# Mutating a minibinder against a tetratricopeptide repeat protein

Target, a tetratricopeptide repeat protein from Bacteroidota: MKTYEEFLDTIKQSTPPKELSTHLLALWYDANNDWDKAHKYVDGPTDPTSHWIHAYLHRKEGDMANADYWYKRADKVRPDISLDEEWALIAKKLISLTR

Starting binder, 84 residues: LPEGVTEQQYDNAKDFAREFLVDKHGYTEEQVDSDLGVDEFIEAAIEVAHPRAVEAARQKGRPFYGDRIIRFLPEVVKEMLAAL

Structure prediction before any mutation:
Amino acid sequence: MKTYEEFLDTIKQSTPPKELSTHLLALWYDANNDWDKAHKYVDGPTDPTSHWIHAYLHRKEGDMANADYWYKRADKVRPDISLDEEWALIAKKLISLTR
Amino acid sequence: LPEGVTEQQYDNAKDFAREFLVDKHGYTEEQVDSDLGVDEFIEAAIEVAHPRAVEAARQKGRPFYGDRIIRFLPEVVKEMLAAL
Repeated sequence: MKTYEEFLDTIKQSTPPKELSTHLLALWYDANNDWDKAHKYVDGPTDPTSHWIHAYLHRKEGDMANADYWYKRADKVRPDISLDEEWALIAKKLISLTR
Repeated sequence: LPEGVTEQQYDNAKDFAREFLVDKHGYTEEQVDSDLGVDEFIEAAIEVAHPRAVEAARQKGRPFYGDRIIRFLPEVVKEMLAAL
């Protein structure tokens, strides 16, 4: 996955590209309204990016105790930006790291 | 371990409860890290919170996830402290 726009184009597909990282898979399923599957990809790994997506997912569902717990583990604070803006921010960061 | 909860999720719930006691209820980090009575209190709080988290998931028609125990720990800890 080379660009954010290329990733956005995959969201329209019925299945994710098999080359997506677990982080990008979580974002892909979230964008396709499958919160449960997105959560499964980030509810085990111990890296800060998994914790950031985990926090975002709990913020999305309204579980602020979980969200703040996981933001802290990602070295972040719960953001003021919209959920859609945060999703895009995470996706753009992930794509920039693969370049 | 409560049903449907991984060891990691259980440890995370304990970490949350420790931080909550320190941040909100005047405990020291030494107490929450080392005191067996505090550890037993936290484990009891998780046992009380677990069925509430399971029932909340059932009412919403969603799967139970073990990390959802955390959502209920602030209220359960407050209730248990008030009963002392």

The site is mostly helical. Binder helix 1 lies against a nonpolar patch formed by target Ala65, Tyr69 and Trp70, beside the basic Lys72 and Arg73. Binder helix 4 and the loop before it meet a more polar region, including target His39, His54 and His58 and the acidic Asp36, Glu61 and Asp63.

All structures and binding outcomes here are computed, not measured. Each candidate is made from and compared with the template, the best design so far.

Candidate 1. The prediction for Gln9Arg/Asp15Leu/Glu19Trp/Tyr65Lys is strongly unfavorable for binding. In the template, Gln9 hydrogen-bonds to target Asp43, Glu19 forms salt bridges with target Lys72 and Arg73, and Tyr65 rests against target Trp35, Asp36 and His39. The variant has no reliable binding pose, so its new contacts are unknown and no single mutation can be blamed. The template is kept.

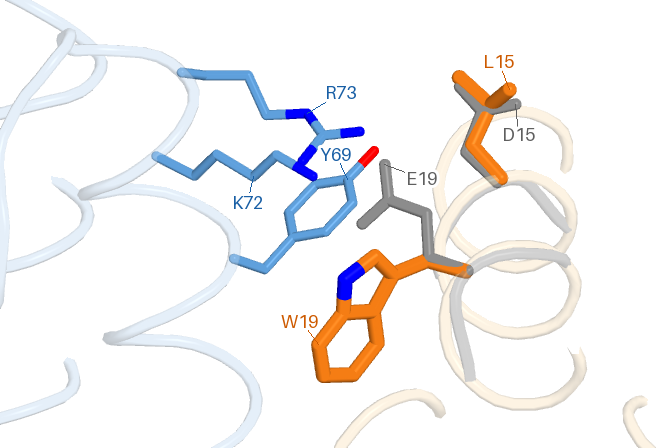
Glu19Trp and Asp15Leu are laid onto the template's pose, with old side chains gray, new ones orange, and target Tyr69, Lys72 and Arg73 blue. In every panel, a dashed line is a polar contact in that particular model; the text counts only contacts that most of the models share.

Candidate 2. Predicted affinity for the Asn12Val/Phe16Asp variant goes down sharply, and it is discarded. Binder Asn12 and Phe16 together cover target Ala65, Tyr69 and Trp70 in the template. The variant cannot be placed with confidence, plausibly because aspartate brings a charge to a nonpolar patch, though valine's poor fit to helices may contribute.

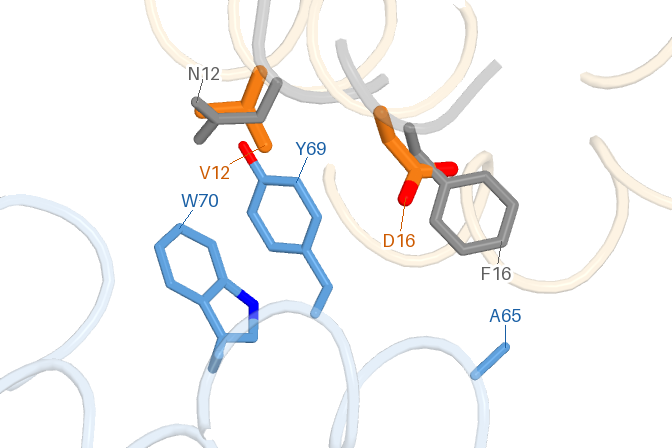
Asn12Val and Phe16Asp are shown with target Ala65, Tyr69 and Trp70.

Candidate 3. Gln9Val/Asn12Asp/Glu19Ser/Asp67Pro appears highly detrimental to modelled binding and is not kept. The template's Asp67 hydrogen-bonds to target His39, His54 and His58, and through its backbone to target Asn66. Proline has no polar side chain to serve these histidines, and serine cannot reproduce the salt bridges of binder Glu19. Either loss could matter, but the new pose is too uncertain to tell.

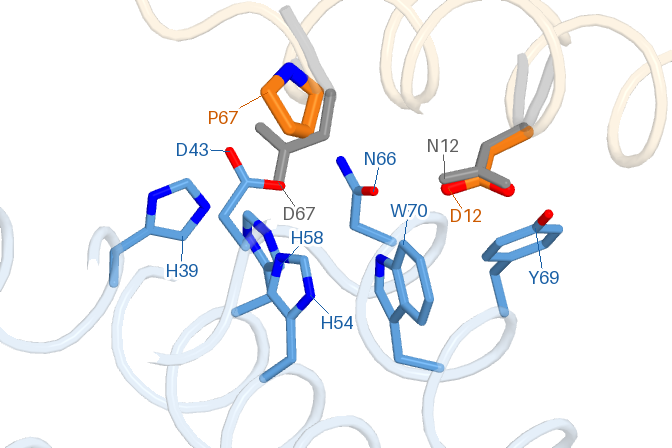
Asp67Pro and Asn12Asp are overlaid on the template's pose near target His39, His54, His58 and Tyr69.

Candidate 4. With Asp15Leu/Phe16His/Asp67Ser/Ile70Gln, binding is expected to fall far below that of the template, which stays. Binder Phe16 and Ile70 both lie against target Ala65 and Tyr69 beforehand. No dependable pose emerges afterward, perhaps because both nonpolar side chains turn polar just as position 67 loses its carboxylate.

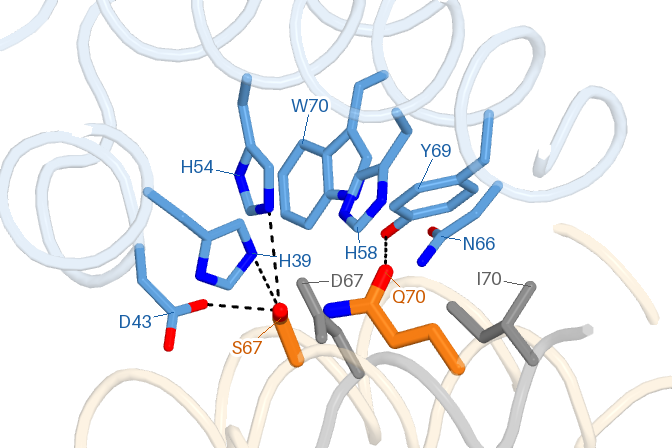
Asp67Ser and Ile70Gln are shown with target His39, His54, His58, Asn66 and Tyr69.

Candidate 5. The computed effect of Ile70Val on binding is unfavorable. Binder Ile70 fits against target Ala65, Asn66 and Tyr69, whereas valine leaves the binder's placement uncertain. Since the mutation stands alone and removes only one carbon, it suggests that this position needs isoleucine's reach. Isoleucine is retained.

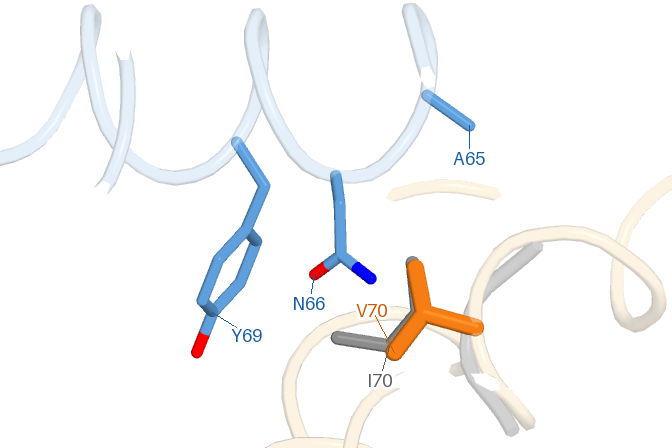
Ile70Val is shown with target Ala65, Asn66 and Tyr69.

Candidate 6. Predicted affinity for the Asp67Asn/Arg68His/Ile70Met/Arg71Tyr variant drops steeply. These mutations remodel the contact face of helix 4, including the salt bridge from Arg68 to target Glu61 and the packing of Arg71 against target Asp63. Charge and shape change together, and without a trustworthy pose their effects cannot be separated. The template stands.

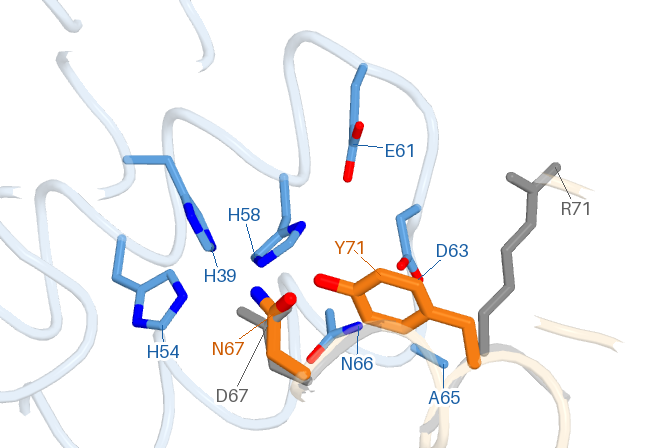
Asp67Asn and Arg71Tyr are overlaid on the template's pose near target His39, His54, His58, Glu61 and Asp63.

Candidate 7. Asn12Leu/Phe16Tyr/Glu19Asp/Arg62Phe appears very damaging to predicted binding and is dropped. In the template's loop, Arg62 pairs with target Asp36 and Glu61, which phenylalanine cannot do. The shorter acid at binder position 19 may also struggle to reach target Lys72 and Arg73. Both explanations are tentative, as the variant's pose is unresolved.

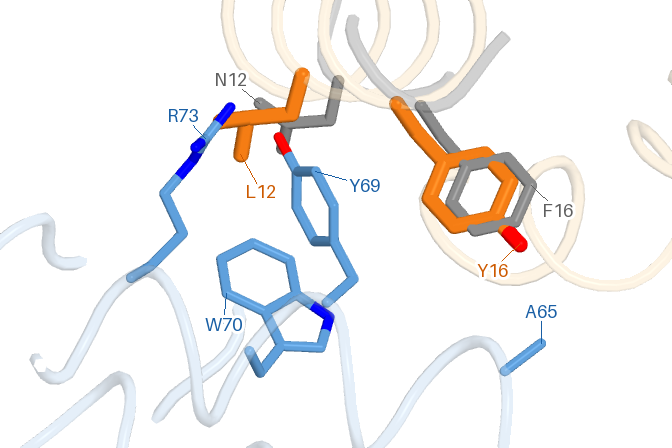
Asn12Leu and Phe16Tyr are shown with target Ala65, Tyr69, Trp70 and Arg73.

Candidate 8. Once Asn12Tyr/Asp67Pro is introduced, binding is expected to decrease greatly, so the template is unchanged. No convincing complex is found. Tyrosine may be too bulky where Asn12 met target Tyr69 and Trp70, while proline again forfeits the hydrogen bonds from Asp67 to the target's histidines.

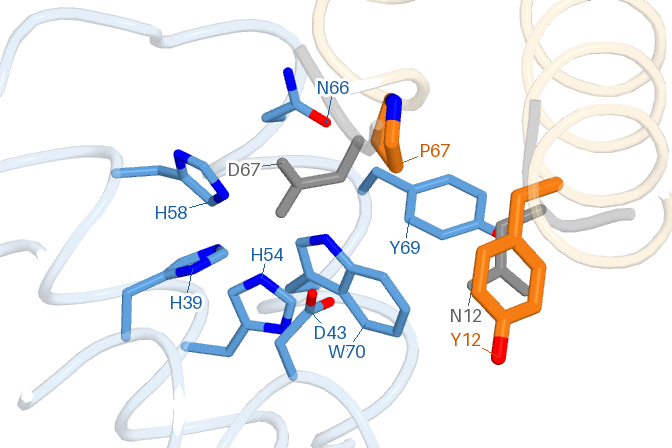
Asp67Pro and Asn12Tyr are shown with target His39, His54, His58, Tyr69 and Trp70.

Candidate 9. The prediction for Asp15Trp/Phe16Ile/Arg62Asn/Arg68Ser is strongly unfavorable, and the variant is set aside. Binder Asp15 only grazes target Tyr69 and Arg73, so it has little contact to lose. Removing Arg62 and Arg68, however, takes the positive partners from target Asp36 and Glu61. That could explain the lack of a settled pose, as could the reshaping of helix 1.

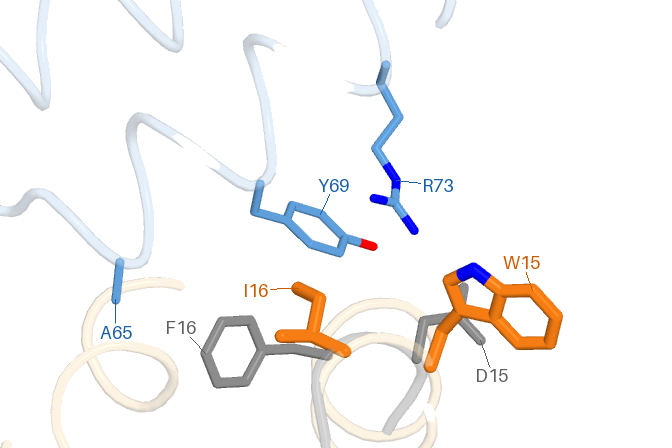
Phe16Ile and Asp15Trp are overlaid on the template's pose near target Ala65, Tyr69 and Arg73.

Candidate 10. Predicted affinity for the Asn12Tyr/Asp67Lys variant falls sharply. Binder Asp67 sits near the like-charged target Asp43, so a positive residue might seem suitable, yet the variant has no reliable pose. The histidine hydrogen bonds may be worth more than relief from repulsion, although Asn12Tyr confounds the comparison. Neither mutation is kept.

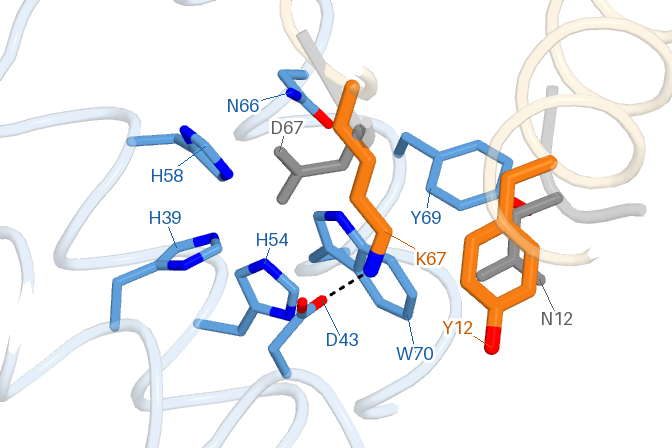
Asp67Lys and Asn12Tyr are shown with target His39, Asp43, His54, His58 and Tyr69.

Candidate 11. Ala17Leu/Ser34Glu appears detrimental to modelled binding. Neither position, in helices 1 and 2 respectively, makes lasting contact with the target before or after, and binder Asp15 even gains a salt bridge to target Arg73. The contacts do not explain the decline. The template stays.

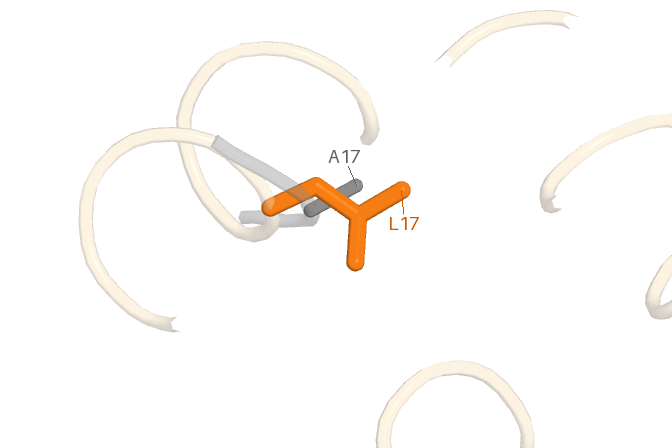
Ala17Leu is shown with no target residue close enough to draw.

Candidate 12. With Glu19Asp/Tyr65Leu/Asp67Gly/Arg71Lys, binding is expected to be far weaker than the template's, and nothing carries forward. Leucine lacks the ring and hydroxyl of binder Tyr65, which covers target Trp35 and His39 and hydrogen-bonds to target Asp36. Glycine offers the target's histidines no side chain and may loosen helix 4. The pose is too doubtful to distinguish these possibilities.

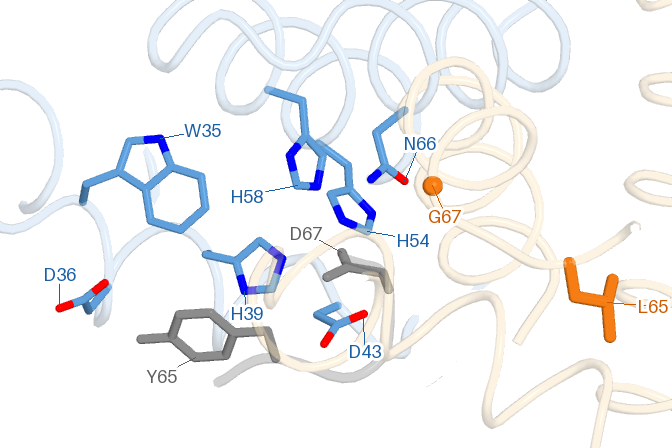
Asp67Gly and Tyr65Leu are overlaid on the template's pose near target Trp35, Asp36, His39, His54 and His58.

Candidate 13. The computed effect of Glu19Trp on binding is strongly favorable, and this variant becomes the template. Salt bridges to target Lys72 and Arg73 give way to tryptophan packing against target Asp68 and Lys72. Elsewhere, binder Asn12 trades its backbone hydrogen bond to target Tyr69 for a hydrogen bond to target Arg73, binder Asp15 gains one to Tyr69, and binder Pro74 meets target Ala65. Exposed salt bridges often contribute little, so the broad ring may seat the helix better in this setting. The same mutation was present in candidate 1, which shows how a group can conceal a useful member.

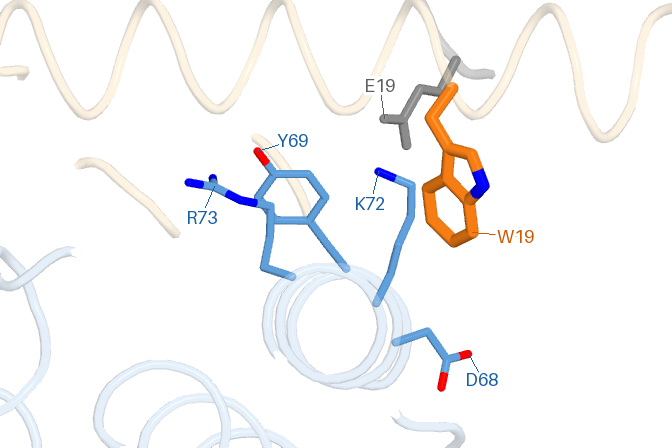
Glu19Trp is shown with target Asp68, Tyr69, Lys72 and Arg73.

Candidate 14. Predicted affinity for the Asp15Glu/Phe16Glu/Arg68Val/Arg71Gly variant goes down sharply, and it is discarded. New salt bridges do form, from binder Glu15, Glu16 and Lys60 to target Arg73, Lys72 and Glu61 respectively. But binder position 16 leaves target Ala65, Asn12 leaves target Trp70, and Gln8 loses its hydrogen bond to the backbone of target Gly44. Val68 and Gly71 merely brush the surface, whereas the arginines engaged target Glu61 and Asp63. Added charge pairs apparently cannot repay the lost fit.

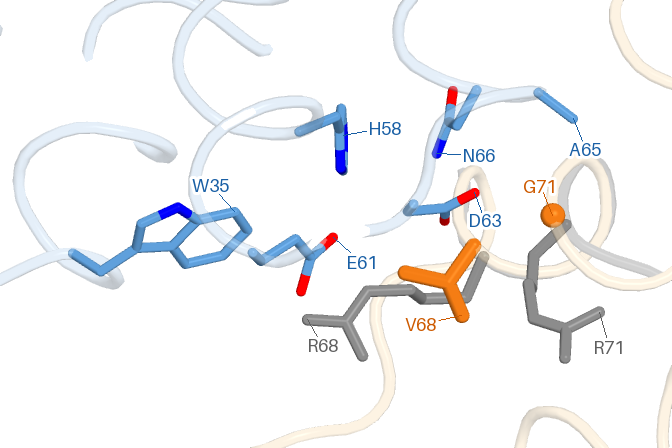
Arg68Val and Arg71Gly are shown with target His58, Glu61, Asp63, Ala65 and Asn66.

Candidate 15. Tyr65His/Arg68His appears beneficial to modelled binding, and both mutations join the template. Binder His65 keeps the hydrogen bond to target Asp36 and the packing against Asp36 and His39, but gives up target Trp35. Binder His68 now covers that tryptophan and replaces the salt bridge to target Glu61 with packing and a hydrogen bond. Binder Asn12 stops leaning on target Tyr69. Compact polar rings seem to suit this aromatic and acidic surface, though neither mutation can be credited alone.

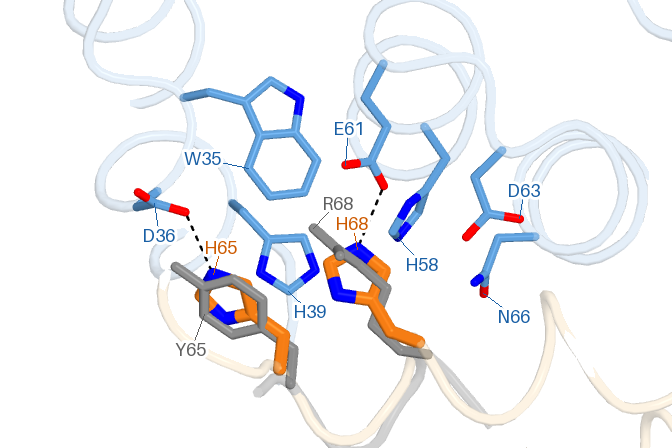
Arg68His and Tyr65His are shown with target Trp35, Asp36, His39 and Glu61.

Candidate 16. Once Asp15Met/Trp19Glu/Ile69Val/Leu84Gln is introduced, binding is expected to increase, making this the new template. Met15 lies against target Tyr69 without aspartate's hydrogen bond, while binder Asn12 now both packs against and hydrogen-bonds to that tyrosine. Glu19 exchanges tryptophan's contact with target Lys72 for the original salt bridges. Binder His65 gains a hydrogen bond to target His39, and binder Ile70 loses contact with Tyr69. Binder positions 69 and 84 make no persistent target contact before or after. The gain belongs to the group: it shows that tryptophan is dispensable here, without establishing that glutamate is better.

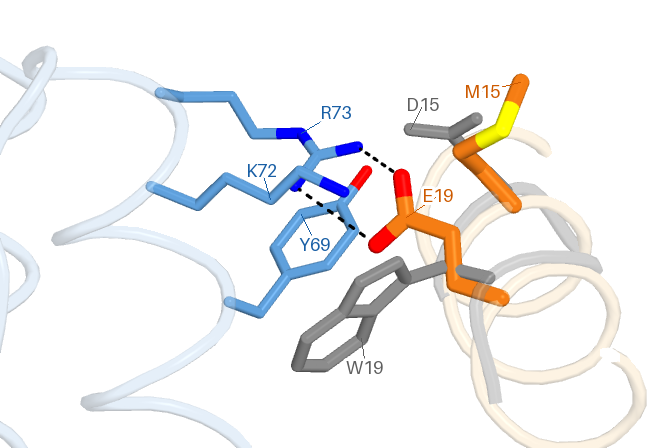
Trp19Glu and Asp15Met are shown with target Tyr69, Lys72 and Arg73.

Candidate 17. The prediction for Met15Phe/Arg62Met/Pro63Val/His68Ser is strongly unfavorable for binding. In the template, Arg62 forms a salt bridge with target Asp36, Pro63 rests on that same residue, and His68 spans target Trp35 and Glu61. The variant cannot be positioned reliably, possibly because it sheds a charge, a loop-stiffening proline and a polar ring in one region. The template is kept.

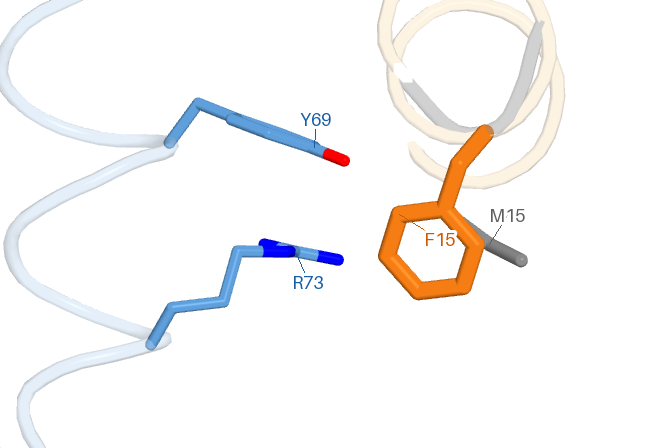
Met15Phe is overlaid on the template's pose near target Tyr69 and Arg73.

The best design overall is candidate 16: LPEGVTEQQYDNAKMFAREFLVDKHGYTEEQVDSDLGVDEFIEAAIEVAHPRAVEAARQKGRPFHGDHVIRFLPEVVKEMLAAQ

It differs from the start by Asp15Met/Tyr65His/Arg68His/Ile69Val/Leu84Gln. Its interface is modelled with confidence, and its predicted binding is far better than that of the starting binder.

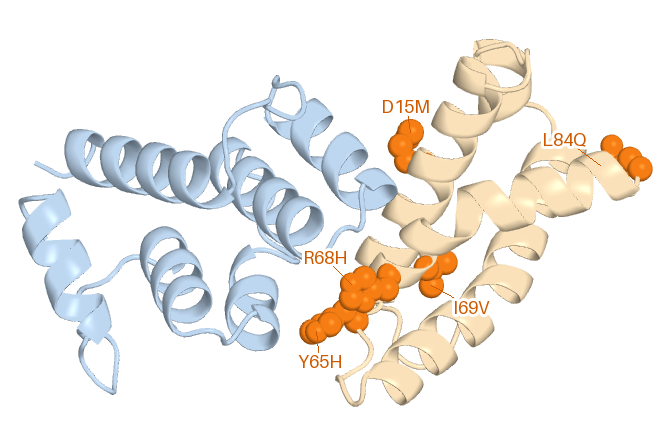
The final complex is shown with the target pale blue, the binder pale orange, and side chains that differ from the start as orange spheres.

Around target Ala65, Tyr69 and Trp70, the predictions favor close packing from a compact Asn12, an aromatic Phe16 and a full-length Ile70, with Met15 alongside. Of these, only position 70 is tested alone. Binder Gln8 and Gln9 add hydrogen bonds to the target's Gly44 and Asp43. Binder position 19 accepts either a large ring or glutamate beside target Lys72, with tryptophan preferred in the one direct comparison.

On the polar side, the predictions favor binder Asp67 among the target's histidines, Arg62 and Pro63 at target Asp36, and Arg71 against target Asp63. Histidines at binder positions 65 and 68 supply both packing and hydrogen bonds. The predictions disfavor shortening Ile70 and trading packing for extra salt bridges. Every candidate that replaces binder Asn12, Phe16, Arg62, Asp67 or Arg71 has much weaker predicted binding, so these residues are prudent to keep, although each is changed only in company with others.